The target is bovine angiogenin-2: QNDAYRGFLRKHYDPSPTGHDDRYCNTMMERRNMTRPCKDTNTFIHGNSDDIRAVCDDRNGEPYRNGLRRSRSPFQVTTCRHRGGSPRPPCRYRAFRANRVIVIRCRDGFPIHLEENFIPPRP

The starting binder is an antibody Fv with heavy and light variable domains: VH: QVQLQESGPGLVKPSQTLSLTCSFSGFSGSVSSMSFGWIRQPSGKGLEWLAYIRYDDKKYYNPSLKSRLTISKDTSKNQVSLKITSVTAADTAVYFCARLLHLEFDYWGQGTLVTVSS VL: DIQMTQSTSSLSASVGDRVTITCRASQRVYEFLAWYQQKPGKAVKLLIYYADSLESGVPSRFSGSGSGTDYTLTISSLQQEDFATYFCQQALSPPSTFGQGTKLEIK

Structure prediction before any mutation:
Amino acid sequence: QNDAYRGFLRKHYDPSPTGHDDRYCNTMMERRNMTRPCKDTNTFIHGNSDDIRAVCDDRNGEPYRNGLRRSRSPFQVTTCRHRGGSPRPPCRYRAFRANRVIVIRCRDGFPIHLEENFIPPRP
Amino acid sequence: QVQLQESGPGLVKPSQTLSLTCSFSGFSGSVSSMSFGWIRQPSGKGLEWLAYIRYDDKKYYNPSLKSRLTISKDTSKNQVSLKITSVTAADTAVYFCARLLHLEFDYWGQGTLVTVSS
Amino acid sequence: DIQMTQSTSSLSASVGDRVTITCRASQRVYEFLAWYQQKPGKAVKLLIYYADSLESGVPSRFSGSGSGTDYTLTISSLQQEDFATYFCQQALSPPSTFGQGTKLEIK
């Protein structure tokens, strides 16, 4: 459980980003050890950890299909997508910025997985 | 190339307000999307974080200094400021500003000494 | 708030020694742990982030390790320029907090 939450935080948690462009993605994917090999897609959530954890209960979350939970409030996020080519460093990423709800899996009140394949509702 | 520089009064009398300014240059991107903090170090002692301000202007203060602190960011001047009210000799320290990268402080100013003389 | 404790305030060592500096968090920090070096008259320098990752430009003789609440900084072969004060810092939740520092002195 704690290991799963640690993994979630390493992959997805950045409350104080220094940008949200391709350079940000290249830097963060490397600093969070997701470049050996180059991970295809990863989303960073720019909220504080208490707000993200609140998605695991009714403070900021609601049940979603397949045992997942969806946030009530949106988060600023940056999605980093590998530009292709070599699966080894140097990894090059394209950044996609959004303000959207997130869908996560929780265990014992802690986020353990972020659903990257979630398609936000149309506005 | 990236530089942070603190500016302060040097000497402040007890009960007055200490005002500090941090100027920064050499960063790529907008200052409005960056996060900064203030840390101090009394002579011979450790580092004490004071406050930081997030890219979205959310602010965090060290609870041990209660409501004596105010942090602000002026994006038009590329400056971050800190005020400490009602200073005492315990506020004598070297004051640093630093940039947050995530929650680490990856660039620091050289510090400015502030002495509160009784 | 998460309290960071460095139980040793001062260490004496000689050039060439292997040195280990420890840091304990009051609760789990999930490897969001940084190490800093401070030398007299110089700006503080980030050495290690995420417990074990070396900041660019930092010599490979520096390494970090640990998990849960217990973390260490190791200098494998101490050099003259490594005599400094070392601080740990939790980087999990704002506001970030520092250990009180460990001063590394020449024996």

The site centers on a target loop running from Y13 to H20. Around it lie helical residues, including Y5, R6, L9 and R31, and a stretch from H46 to D51. Numbering is sequential along each chain, and binder residues are labeled heavy or light. All structures and binding outcomes here come from computed models of the complex, and none is measured.

The first mutant carries heavy R99->Q in CDR-H3, where the arginine only grazes target T18. This variant is predicted to bind less tightly than the running best, here the starting design. The glutamine has no steady target contact, and nearby heavy L101 and H102 lose their contacts with target R31 and R32, respectively. The arginine may therefore help to position its own loop.

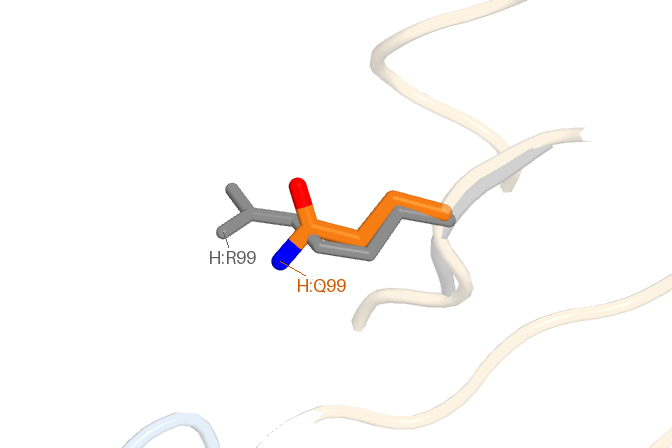
Heavy R99->Q, with the old side chain in gray overlaid on the new pose and the new one in orange; target residues, blue in close-ups, are too distant to appear. Throughout, dashed lines are the polar contacts of just the one model drawn; some don't hold up in repeat predictions, and the text doesn't count them.

Light L92->A shortens a CDR-L3 residue whose backbone hydrogen-bonds to target Y13. Predicted recognition of the target is far poorer. The backbone now bonds to target S49 instead, and the same CDR-H3 contacts with target R31 and R32 disappear. Alanine has the same backbone groups as leucine, so the larger side chain probably matters for seating the loop.

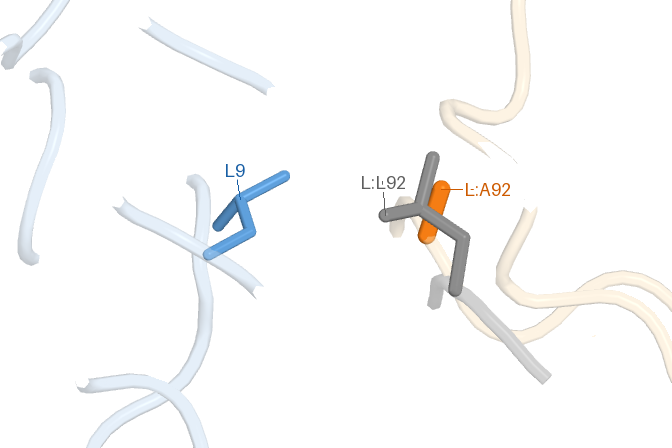
Light L92->A beside target L9.

Heavy Y55->I replaces a CDR-H2 ring that rests on target P17. The substitution is modelled as binding-neutral and is not kept. Isoleucine lies against target H20 instead, suggesting that either hydrophobic side chain can find a partner along this loop.

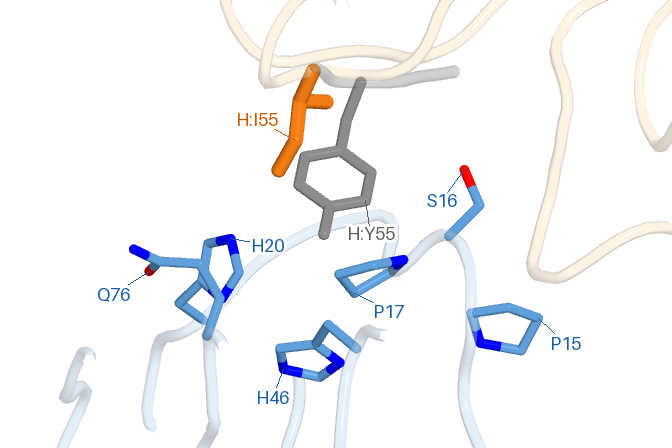
Heavy Y55->I among target P15, S16, P17, H20, H46 and Q76.

Heavy S33->L enlarges a CDR-H1 serine that brushes target T18 and G19. In the calculation it appears to be neutral, and the serine stays. Leucine makes the same marginal contacts, so its added nonpolar surface probably goes largely unused.

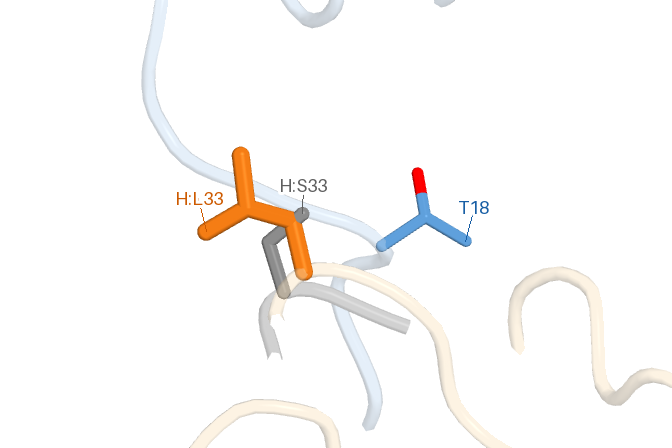
Heavy S33->L near target T18, with the old binder overlaid on the new pose.

Heavy R54->Q alters a CDR-H2 arginine that hydrogen-bonds to the backbone of target H46. The mutant is a weaker predicted binder than the running best. Glutamine bonds to the backbone of target P15 but gives up target H46. The longer reach and charged hydrogen-bond donors of arginine may suit this spot better.

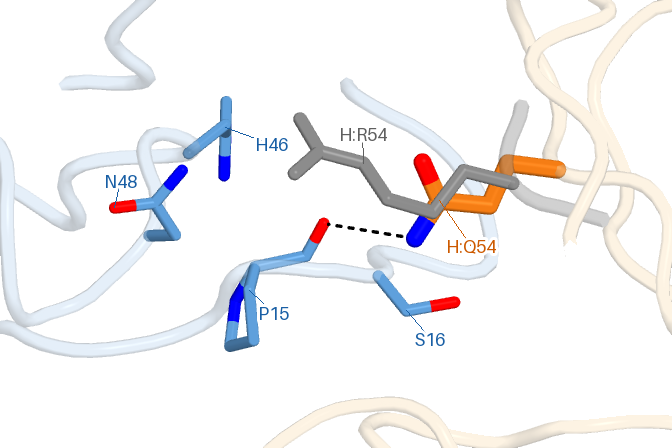
Heavy R54->Q with target P15, S16, H46 and N48.

Heavy S35->N changes a CDR-H1 serine that scarcely reaches target S16. Modelled binding moves slightly upward, and this mutant becomes the running best. Asparagine sits against target S16 and hydrogen-bonds to the backbone of both that residue and target P17. Its amide apparently spans a gap that the shorter serine cannot.

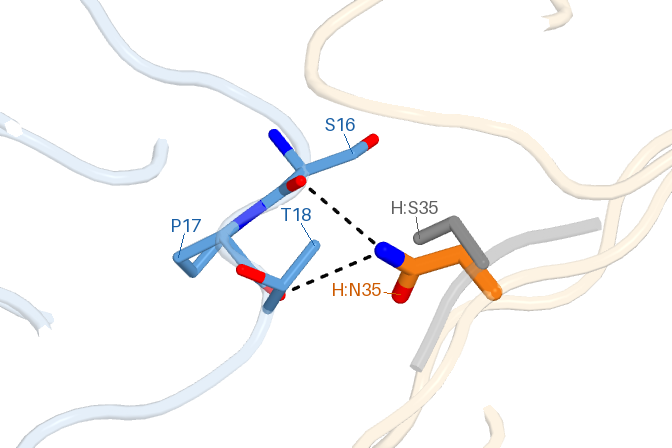
Heavy S35->N beside target S16, P17 and T18.

On that background, light S93->K replaces a CDR-L3 serine in faint contact with target Y13 and S49. The complex is predicted to be slightly tighter than the running best, and the lysine is carried forward. It forms a salt bridge with target D50 while the other contacts hold steady, making charge pairing the likely reason.

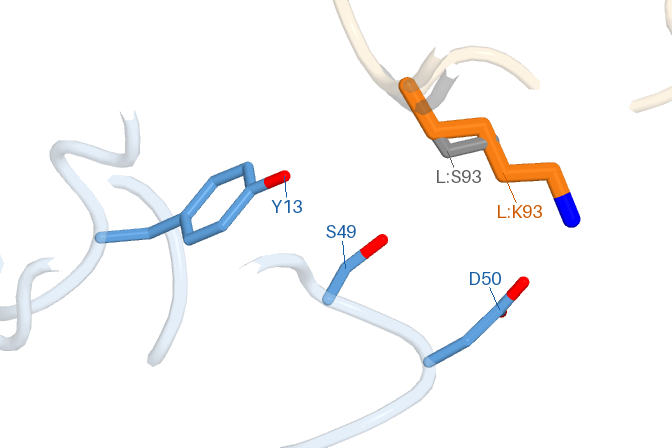
Light S93->K with target Y13, S49 and D50.

Heavy N35->L exchanges the amide bonded to the backbone of target S16 and P17 for a hydrocarbon of similar size. Predicted recognition is poorer, so asparagine remains. Leucine contacts target S16 and T18, but its side chain cannot hydrogen-bond, and heavy R54 loses its bonds to the target backbone as well. Comparison of serine, asparagine and leucine suggests that this position needs both reach and polarity.

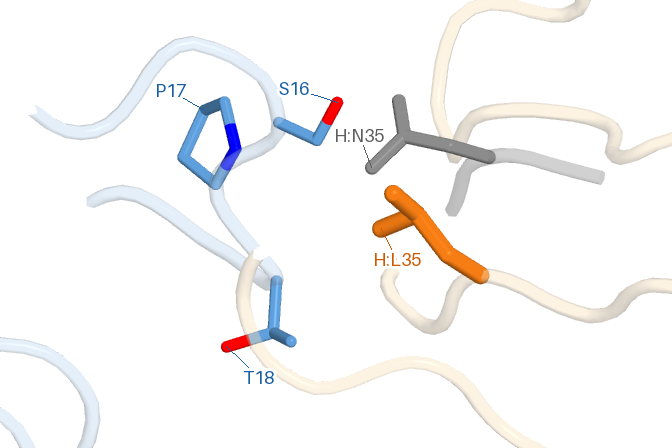
Heavy N35->L beside target S16, P17 and T18.

Light Y30->D puts a carboxylate in place of a CDR-L1 ring that lies against target Y5, R6 and L9. The substitution is a predicted loss for binding. The binder adopts a different pose, in which aspartate hydrogen-bonds to target Y13 and S49. A short, charged side chain probably cannot cover the helix as tyrosine does, although the altered pose makes a single cause hard to assign.

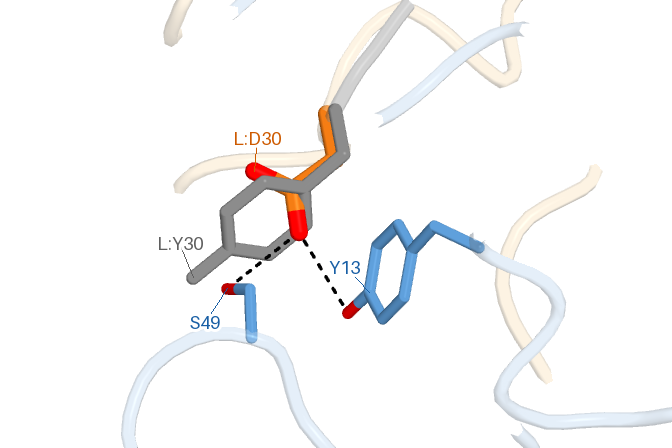
Light Y30->D with target Y13 and S49, the old binder overlaid on the new pose.

Light K93->Y replaces the lysine paired with target D50. In the calculation this appears to compromise binding, and lysine is retained. Tyrosine only skims target S49 and D50, and new packing by light L92 and heavy L103 does not compensate. Both serine and tyrosine trail lysine, which points to positive charge more than bulk as the useful property.

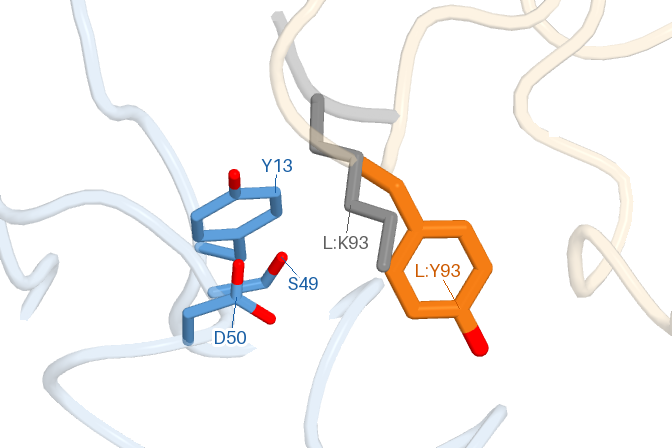
Light K93->Y with target Y13, S49 and D50.

Heavy S28->Y places a ring at a CDR-H1 position with no consistent target contact. The mutant is a predicted binder comparable to the running best and is set aside. Tyrosine reaches target R23, but heavy N35 and L100 no longer pack against target S16, and heavy R54 releases target H46. Gains at the edge may be offset by these losses nearer the center.

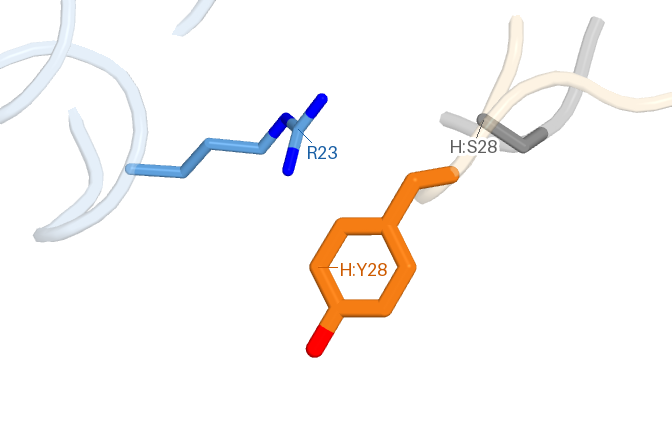
Heavy S28->Y beside target R23.

Light E31->W changes a CDR-L1 glutamate that lies against target R6 and forms a salt bridge with it. Modelled binding moves downward relative to the running best. Tryptophan still touches the arginine, but the salt bridge is gone and several heavy-chain contacts rearrange. An opposite charge seems to serve target R6 better than a broad aromatic surface.

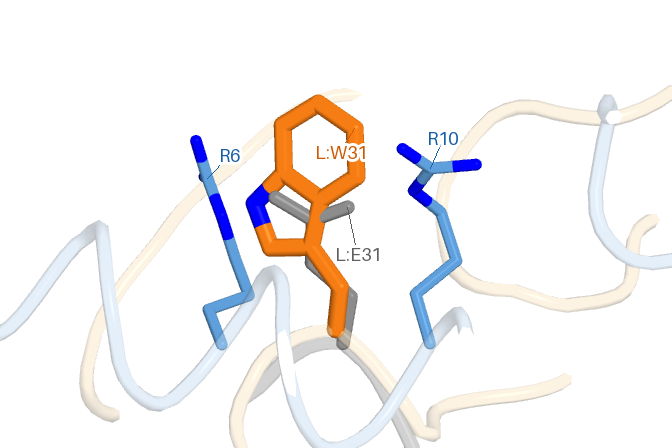
Light E31->W with target R6 and R10.

Light S96->W enlarges a CDR-L3 residue that has no steady contact with the target. The complex is predicted to be tighter, and this mutant becomes the running best. Tryptophan has no steady target contact either, so direct contacts do not explain the result. Elsewhere, heavy L103 now meets target Y13 and the backbone of light L92 bonds to target S49. The ring may act within the antibody by bracing the neighboring loops.

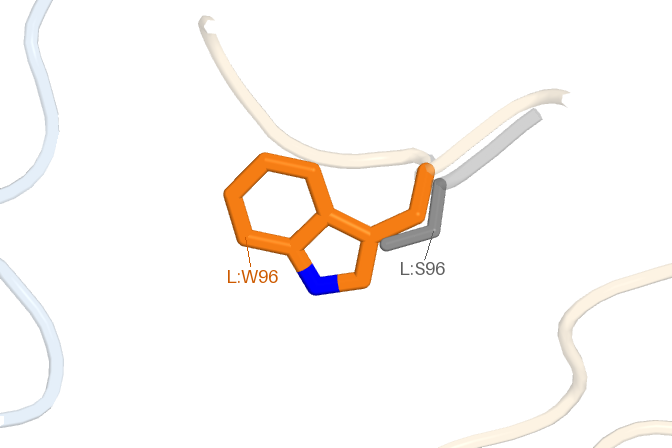
Light S96->W, with no target residue near enough to be drawn.

Light Y30->V puts a small, branched hydrophobe in place of the ring covering target Y5, R6 and L9. Predicted recognition is poorer, and tyrosine stays. Valine touches the same residues, but heavy-chain contacts shift, with heavy R54 losing target H46 and heavy Y55 losing target P17. Since aspartate also falls short here, the breadth of the ring probably matters, and nonpolar character alone seems insufficient.

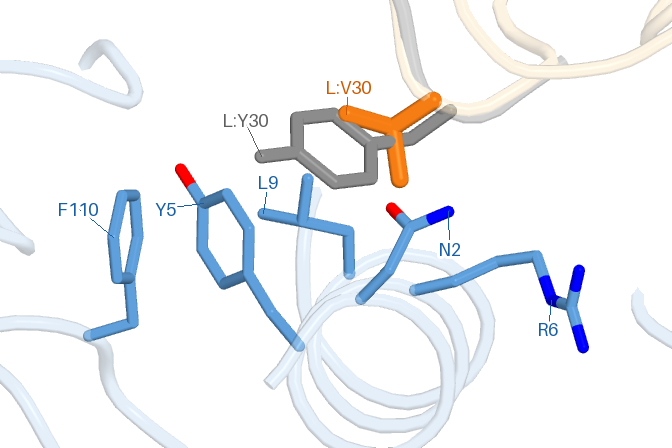
Light Y30->V among target N2, Y5, R6, L9 and F110.

Light P94->L replaces a CDR-L3 proline resting against target N48. The substitution is a slight predicted gain for binding and is kept. Leucine preserves that contact, while the backbone of light A91 gains a bond to target Y13, light L92 meets target L9, and heavy H102 meets target Y24. Light K93 loses its salt bridge to target D50 but still touches it. Releasing the backbone constraint of proline may let the loop settle enough to repay that loss.

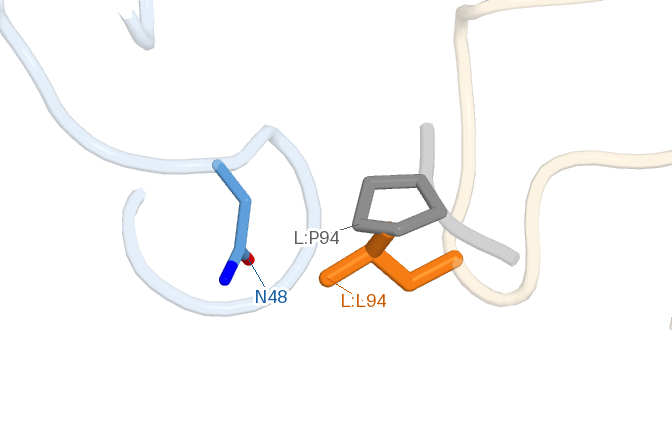
Light P94->L beside target N48.

The best design overall combines heavy S35->N with light S93->K, P94->L and S96->W, and is predicted to bind far better than the start, with a confidently modelled interface. Its sequence is: VH: QVQLQESGPGLVKPSQTLSLTCSFSGFSGSVSSMNFGWIRQPSGKGLEWLAYIRYDDKKYYNPSLKSRLTISKDTSKNQVSLKITSVTAADTAVYFCARLLHLEFDYWGQGTLVTVSS VL: DIQMTQSTSSLSASVGDRVTITCRASQRVYEFLAWYQQKPGKAVKLLIYYADSLESGVPSRFSGSGSGTDYTLTISSLQQEDFATYFCQQALKLPWTFGQGTKLEIK

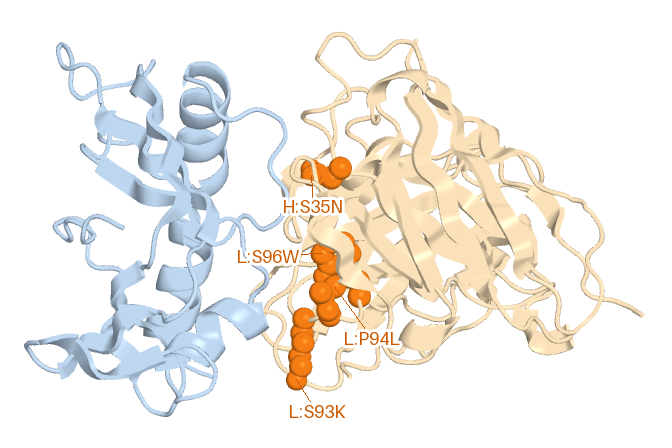
The final complex, with the target in pale blue, the binder in pale orange and the substituted side chains as orange spheres.

The predictions favor a binder that offers polar side chains to the exposed target backbone: asparagine at heavy 35 for target S16 and P17, and arginine at heavy 54 for target P15 and H46. CDR-H3 adds contacts not tested by substitution, with heavy H102 on target D14 and S16, heavy L103 on target Y13 and P15, and heavy E104 paired with target R31. Against the first target helix, the models prefer a broad ring at light 30 and an acid at light 31. In CDR-L3 they favor leucine at light 92 and 94, tryptophan at light 96, and lysine at light 93 near target D50, even without a lasting salt bridge. Heavy 28, 33 and 55 tolerate the substitutions tried. The changes to avoid, by these predictions, are shrinking light 30 or 92, trading a matched charge or hydrogen-bonding group for bulk, and replacing heavy R99 merely because it makes little contact with the target.